Q: A serine stands out in this site, lodged between an aspartate and an isoleucine on a very acidic surface. The target is acyl carrier protein from Gammaproteobacteria, and the binder is a nanobody.

Target: MKEREEILTAIKEIMVEMFEMDEQAITLEARLYEDLDFDSIDAVDMIVRLKEMTGKAIKAEDFKTARTIGDVVEAVYKMLNG

Starting binder: QVQLQESGGGLVQPGGSLRLSCAASGFFFKRHQMHWVRQAPEKGLEWVSTIRRNGGLTYYKDSVKGRFTVSRDNAKNTLYLQMNSLKPEDAAQYYCARAGDWNGNPDHFIYRGQGTQVTVSS

Here is the predicted structure of the unmutated complex.
Amino acid sequence: MKEREEILTAIKEIMVEMFEMDEQAITLEARLYEDLDFDSIDAVDMIVRLKEMTGKAIKAEDFKTARTIGDVVEAVYKMLNG
Amino acid sequence: QVQLQESGGGLVQPGGSLRLSCAASGFFFKRHQMHWVRQAPEKGLEWVSTIRRNGGLTYYKDSVKGRFTVSRDNAKNTLYLQMNSLKPEDAAQYYCARAGDWNGNPDHFIYRGQGTQVTVSS
């Protein structure tokens, strides 16, 4: 999983399956809190799942400035390809 | 503004049951996962249960699994906690809660009501 589109697809699956979010609302431009009501508990659960998927030592600090789905995708992309 | 109001607490014997309710207003209730947290005297807030947005996924602290059931009625903007087989260690002020933004705030459960007291005594 190295491309941004593959990462986006994985994030969508997590958000639909684990958080019961509306798949149509999960776009790169969607703001995590304001548009998706992605909260701090969702963040903890997402980090756990991303660790399982990537095998990387992911921490909350790695996403501290993320505001949109696109920000999350980019942060994961850099971790996998940097 | 977020408003949450808990009710249904009281005094029960060990092994007894209570059903807590939480009336929610001021936000799109169905778009938010909801939580029950509790606080015993001189202790911090303790997470008890989480229910996802559609009510299809529920999570519990290990010590309450099999005894407590969280549910929600999105049409009535109401959250519930059915508590069975109550133990003295379950005695606490119970709060219905909604989390805040994930932006690094260490206090996850910043939106809470006034709480409802559960007392368990023989």

How should I read the comparisons?

A: Structures and outcomes alike are computed, with no measurement to confirm them. Each round is compared with the baseline, the best design so far. Numbering is sequential along each chain. Changes are always to the binder, and the partners its residues touch are the target's.

Q: Asp101 in CDR3 rests against target Tyr33. Were the binder to carry Asp101→Pro, how would it fare?

A: Likely better, so this becomes the baseline. Proline keeps the Tyr33 contact, and binder Arg53 gains a backbone hydrogen bond to Glu20. Stiffening the loop or shedding a negative charge may help.

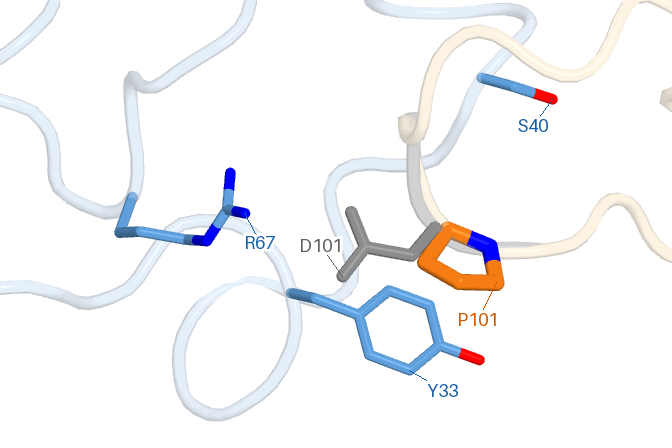
Asp101→Pro, with the old side chain gray, the new one orange, and target Tyr33, Ser40 and Arg67 blue. In every panel, a dashed line is a polar contact in that particular model; the text follows the consensus of the predictions, so the two can differ.

Q: His108 in CDR3 hydrogen-bonds to that serine, Ser40, and touches Ile41. Suppose His108→Asp were introduced?

A: Binding would probably weaken sharply. Aspartate only grazes Ser40, and binder Gly100 loses a hydrogen bond to it. A short, acidic side chain seems ill suited here.

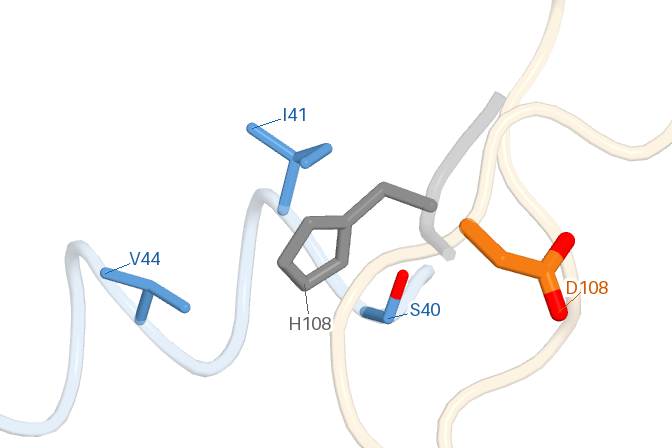
His108→Asp beside target Ser40, Ile41 and Val44.

Q: Gln33 in CDR1 hydrogen-bonds to Asp39 and Asp42, while Ala99 in CDR3 touches Asp39. Would Gln33→Lys + Ala99→Ile strengthen the grip?

A: No, the predicted grip weakens. Lysine forms salt bridges with both aspartates and isoleucine reaches Ile41, but binder Arg31 loses Asp35 and Asp37. The added bulk may disturb the fit, though neither change is isolated.

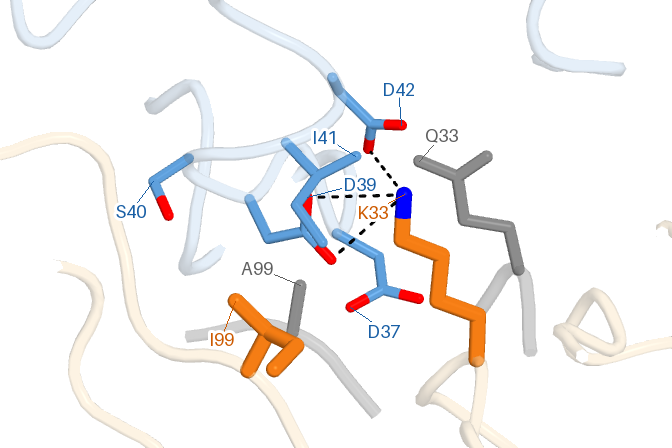
Gln33→Lys + Ala99→Ile beside target Asp37, Asp39, Ile41 and Asp42.

Q: Arg53 in CDR2 forms a salt bridge with Asp42 and hydrogen-bonds to the Phe19 and Asp37 backbones. With Ala99 still against Asp39, how would Arg53→Glu + Ala99→His fare?

A: Likely far worse than the baseline. The binder shifts, histidine meets Ile41, and glutamate lies near Asp42. Charge repulsion plausibly contributes, but either change could be responsible.

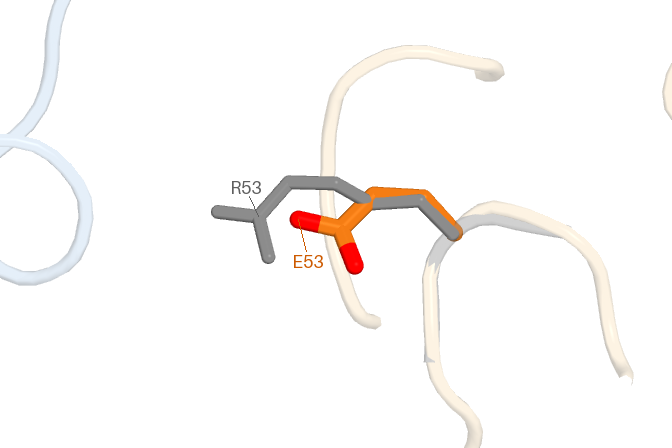
Arg53→Glu, with the old binder laid onto the new pose.

Q: Suppose Arg53→Leu alone replaced that partner of Asp42. What would happen?

A: Binding would probably weaken. Leucine merely leans on Asp37, and binder Arg31 again loses its contacts. Arginine's charge and hydrogen bonding both appear useful.

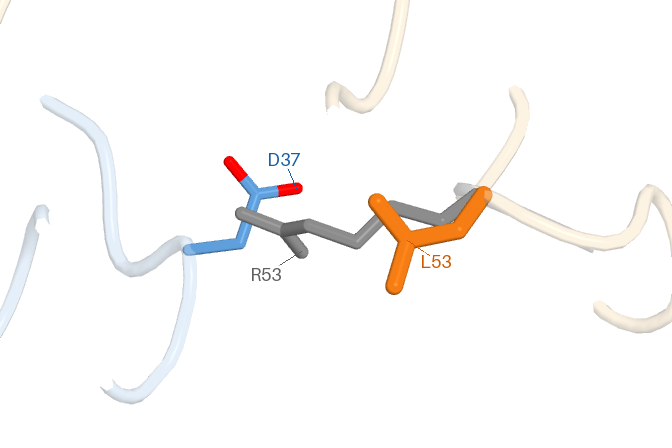
Arg53→Leu beside target Asp37, with the old binder laid onto the new pose.

Q: Would Ala99→His alone, at the Asp39 contact, strengthen the grip?

A: No, it is predicted to weaken greatly. No reliable arrangement emerges, so contacts cannot explain it, but space here may be tight.

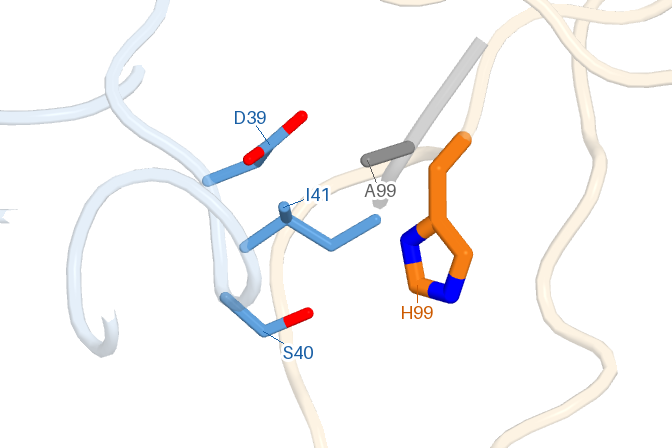
Ala99→His beside target Asp39, Ser40 and Ile41.

Q: Arg31 in CDR1 pairs with Asp37 and bonds to the Asp35 backbone. Arg52 in CDR2 pairs with Asp42 and Asp45 and lies against Met18, Phe19 and Glu20. How would Arg31→Ser + Arg52→Met fare?

A: Likely better, and both join the baseline. Serine hydrogen-bonds to Asp37, methionine covers Phe19 and Glu20, and binder Arg53 and Ala99 gain Phe19 and Ile41 respectively, though binder Gln33 loses Asp39. Nonpolar packing may outweigh the lost salt bridges, but this round cannot divide the credit.

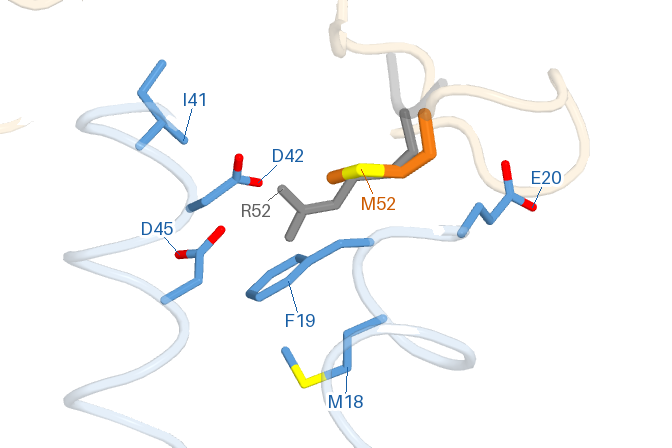
Arg52→Met beside target Met18, Phe19, Glu20, Asp42 and Asp45.

Q: Trp102 in CDR3 lies against Ser40, Ala43 and Ala60. Suppose Trp102→Thr were introduced?

A: Binding would probably fall steeply. The binder's placement becomes uncertain; threonine is presumably too small to cover that patch.

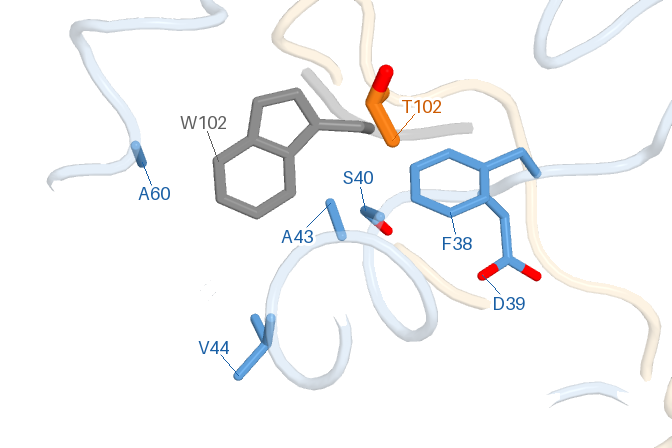
Trp102→Thr beside target Ser40, Ala43 and Ala60.

Q: Asn54 in CDR2 touches Glu20 and bonds to it through its own backbone. Would Asn54→Arg strengthen the grip?

A: Yes, predicted binding strengthens, and the baseline takes it on. Arginine keeps those contacts and adds a hydrogen bond to the Met21 backbone. Its charge probably suits a loop bearing Glu20 and Asp22.

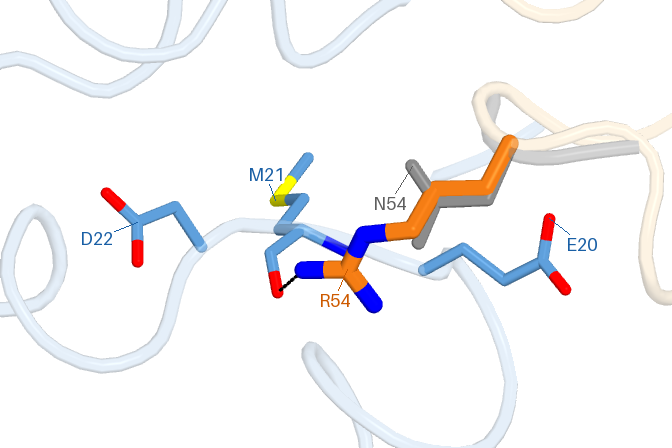
Asn54→Arg beside target Glu20, Met21 and Asp22.

Q: His108 still holds Ser40 and Ile41. Were this baseline to carry His108→Asp, how would it fare?

A: Likely far worse, now without a dependable pose. The intervening gains apparently cannot offset an acid here.

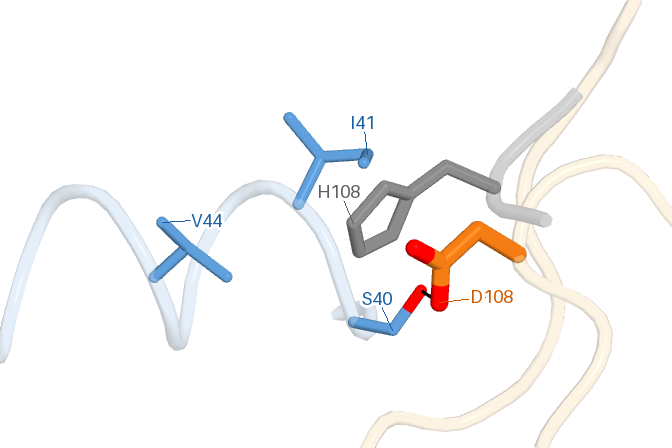
His108→Asp near target Ser40, Ile41 and Val44.

Q: Ser31 hydrogen-bonds to Asp37. Suppose Ser31→Arg restored the starting residue?

A: Probably little change at all, so serine stays. The Asp37 salt bridge and Asp35 backbone bond return without evident benefit. That points to Arg52→Met as the source of the earlier paired gain.

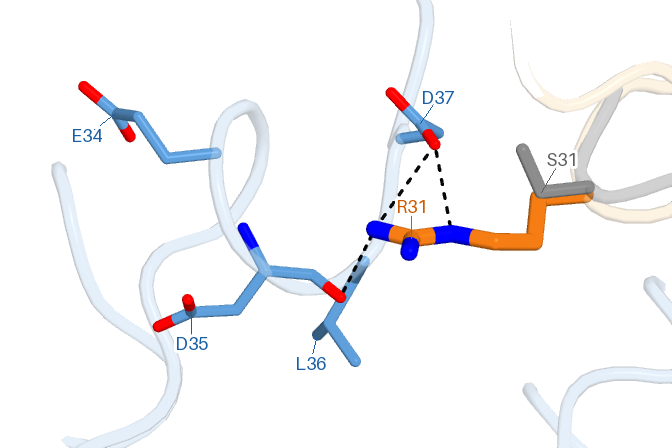
Ser31→Arg beside target Asp35 and Asp37.

Q: Would Ser31→Met, at the same Asp37 contact, strengthen the grip?

A: No, the modelled grip is much weaker, with no trustworthy placement. Serine and arginine both offer Asp37 a polar partner, which may be what methionine lacks.

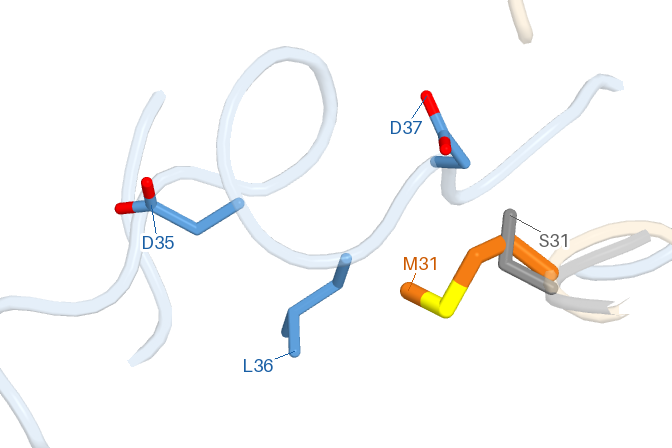
Ser31→Met beside target Asp35, Leu36 and Asp37.

Q: Binder Gln33 now touches Ile41 and bonds to Asp42, while Trp102 spans target Tyr33, Ser40, Ala43, Ile47, Ala60 and Phe63. How would Gln33→Thr + Trp102→Pro fare?

A: Likely worse. Threonine keeps the Asp42 bond but loses Ile41, and proline reaches only Tyr33 and Asp39. Reduced nonpolar coverage is a plausible cause, from either change or both.

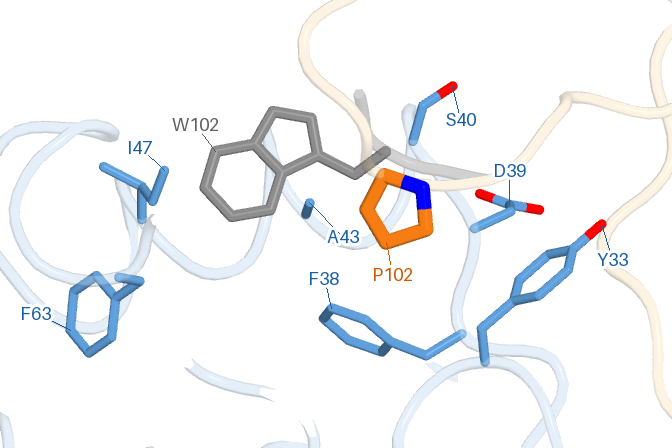
Trp102→Pro beside target Tyr33, Asp39, Ala43, Ile47 and Phe63.

Q: His35 in CDR1 touches Ile41, and His108 holds Ser40 and Ile41. Suppose His35→Met + His108→Asn were introduced?

A: Binding would probably weaken. Neither newcomer keeps a lasting contact, and binder Phe109 also lets go of Ile41. Together they seem to loosen the enclosure around that isoleucine.

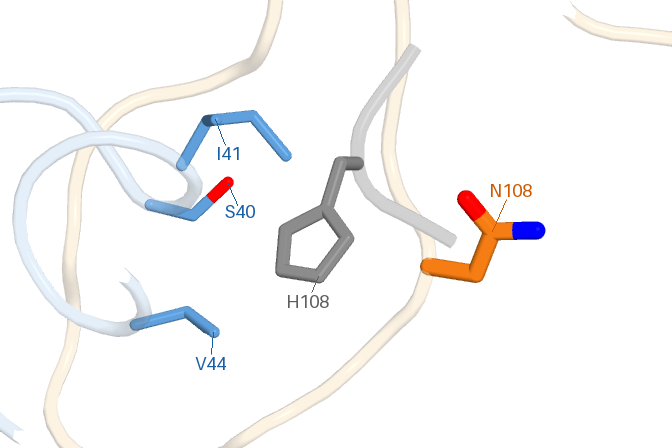
His108→Asn beside target Ser40, Ile41 and Val44.

Q: Gly100 in CDR3 hydrogen-bonds to Ser40 through its backbone. Would Gly100→Ser strengthen the grip?

A: No, a large loss is predicted, and the complex is too uncertain to read. The loop may need glycine's small size or backbone freedom.

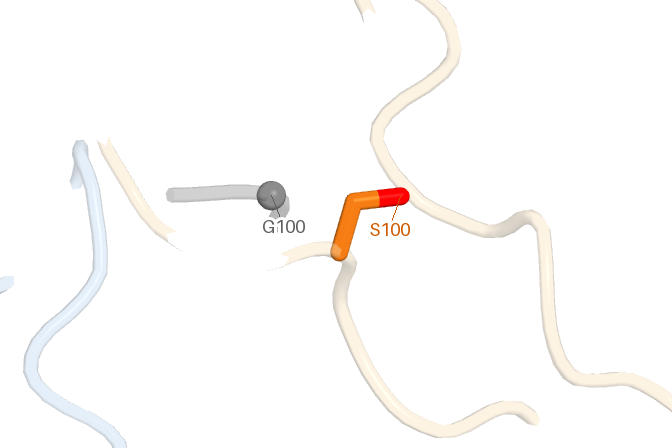
Gly100→Ser in close-up.

Q: Leu57 in CDR2 rests on Met18 and Glu20. With Gly100 still bonded to Ser40, how would Leu57→Phe + Gly100→Thr fare?

A: Likely far worse. Phenylalanine touches only Glu20 and binder Arg53 packs less against Phe19, yet threonine preserves the Ser40 bonds. The contacts hardly explain so large a drop; losing glycine may matter, but it is not isolated here.

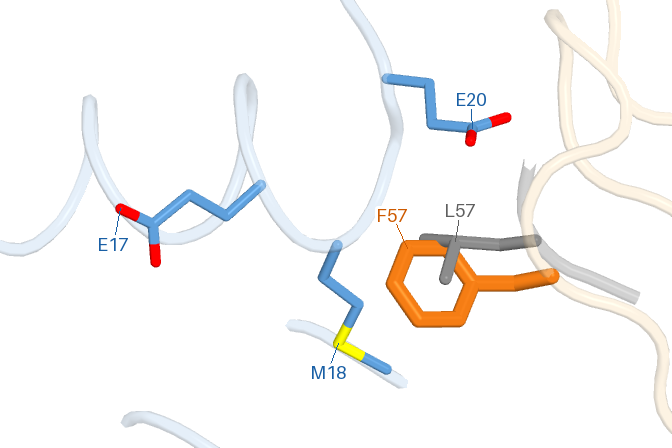
Leu57→Phe beside target Glu17, Met18 and Glu20.

Q: Arg53 now lies along Phe19, Glu20 and Met21 while holding Asp37 and Asp42. Suppose Arg53→Tyr were introduced?

A: Binding would probably weaken drastically. No convincing pose remains. Like glutamate and leucine, tyrosine lacks the positive, hydrogen-donating tip this spot seems to need.

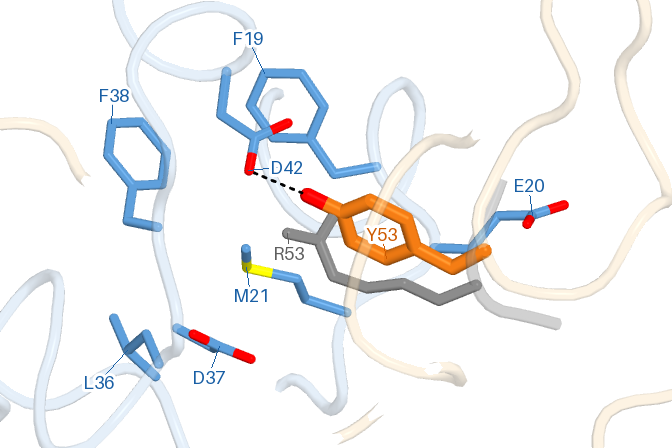
Arg53→Tyr beside target Phe19, Glu20, Met21, Asp37 and Asp42.

Q: Would His35→Met alone, at the Ile41 contact, strengthen the grip?

A: No, the computed grip weakens. Methionine touches Ile41, but binder Phe109 loses it and binder Gly100 drops a bond to Ser40, even as Trp102 gains Phe38. Histidine may help position its neighbours.

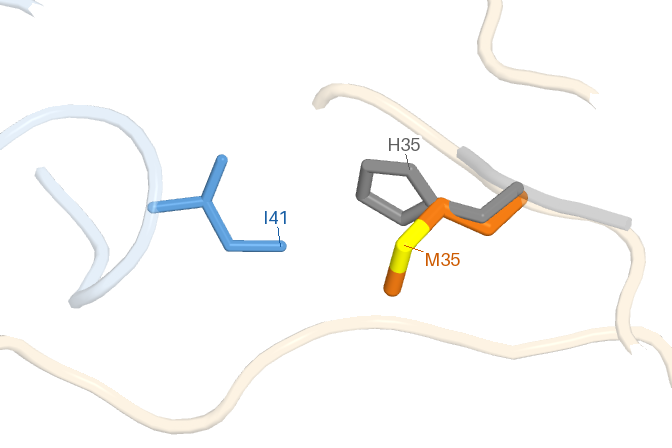
His35→Met beside target Ile41.

Q: Ser31 bonds to Asp37, and Trp102 covers the patch around Ala43, Ile47 and Phe63. How would Ser31→Lys + Trp102→Met fare?

A: Likely worse. Lysine forms a salt bridge with Asp37, while methionine leaves that patch for Leu32 and Phe38. Since arginine is tolerated at binder position 31, losing tryptophan is the likelier cause, though unproven.

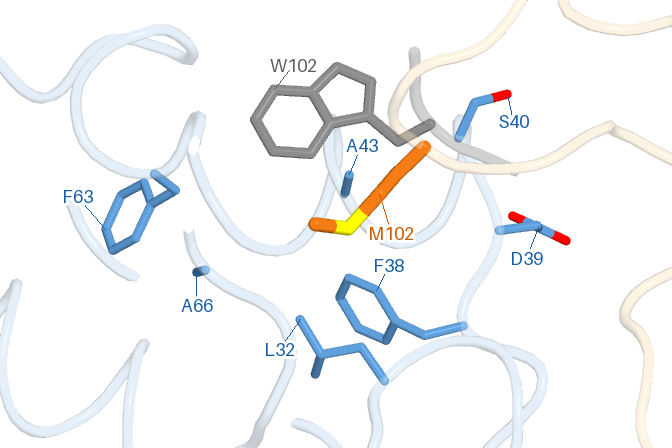
Trp102→Met beside target Leu32, Phe38, Ala43 and Phe63.

Q: Which design ranks highest overall?

A: The one carrying Arg31→Ser + Arg52→Met + Asn54→Arg + Asp101→Pro. It is predicted to bind far better than the start, with a confidently modelled interface.

Its sequence: QVQLQESGGGLVQPGGSLRLSCAASGFFFKSHQMHWVRQAPEKGLEWVSTIMRRGGLTYYKDSVKGRFTVSRDNAKNTLYLQMNSLKPEDAAQYYCARAGPWNGNPDHFIYRGQGTQVTVSS

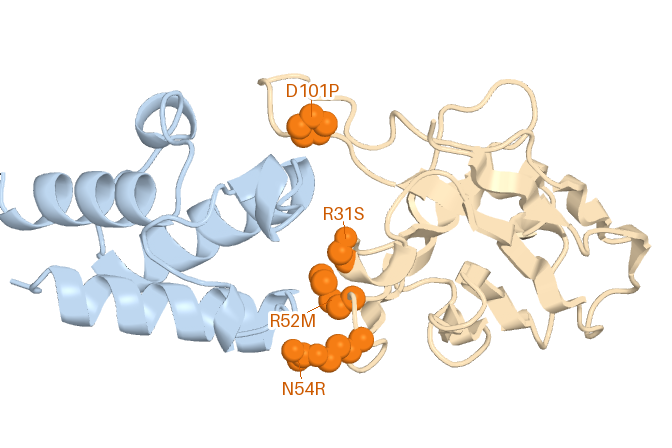
The whole final complex, with the target pale blue, the binder pale orange, and side chains that differ from the start as orange spheres.

Q: What does this target want from a binder?

A: The predictions favor a close fit around target Ser40 and Ile41, supplied by binder Gly100, a small Ala99, His35, His108 and Phe109. They favor Trp102's broad ring over the neighbouring nonpolar patch, and proline over aspartate at binder position 101.

Positive charge is favored selectively. Binder Arg53 ties target Asp42 to nearby backbone groups, and Arg54 suits the acidic loop, but position 52 appears to prefer methionine against Phe19. Position 31 accepts serine or arginine as a polar partner for Asp37.

The predictions argue against acid at binder position 108, methionine at 31 or 35, extra bulk at 99 or 100, and giving up Arg53 or Trp102. Even on this acidic target, more salt bridges do not by themselves mean better predicted binding.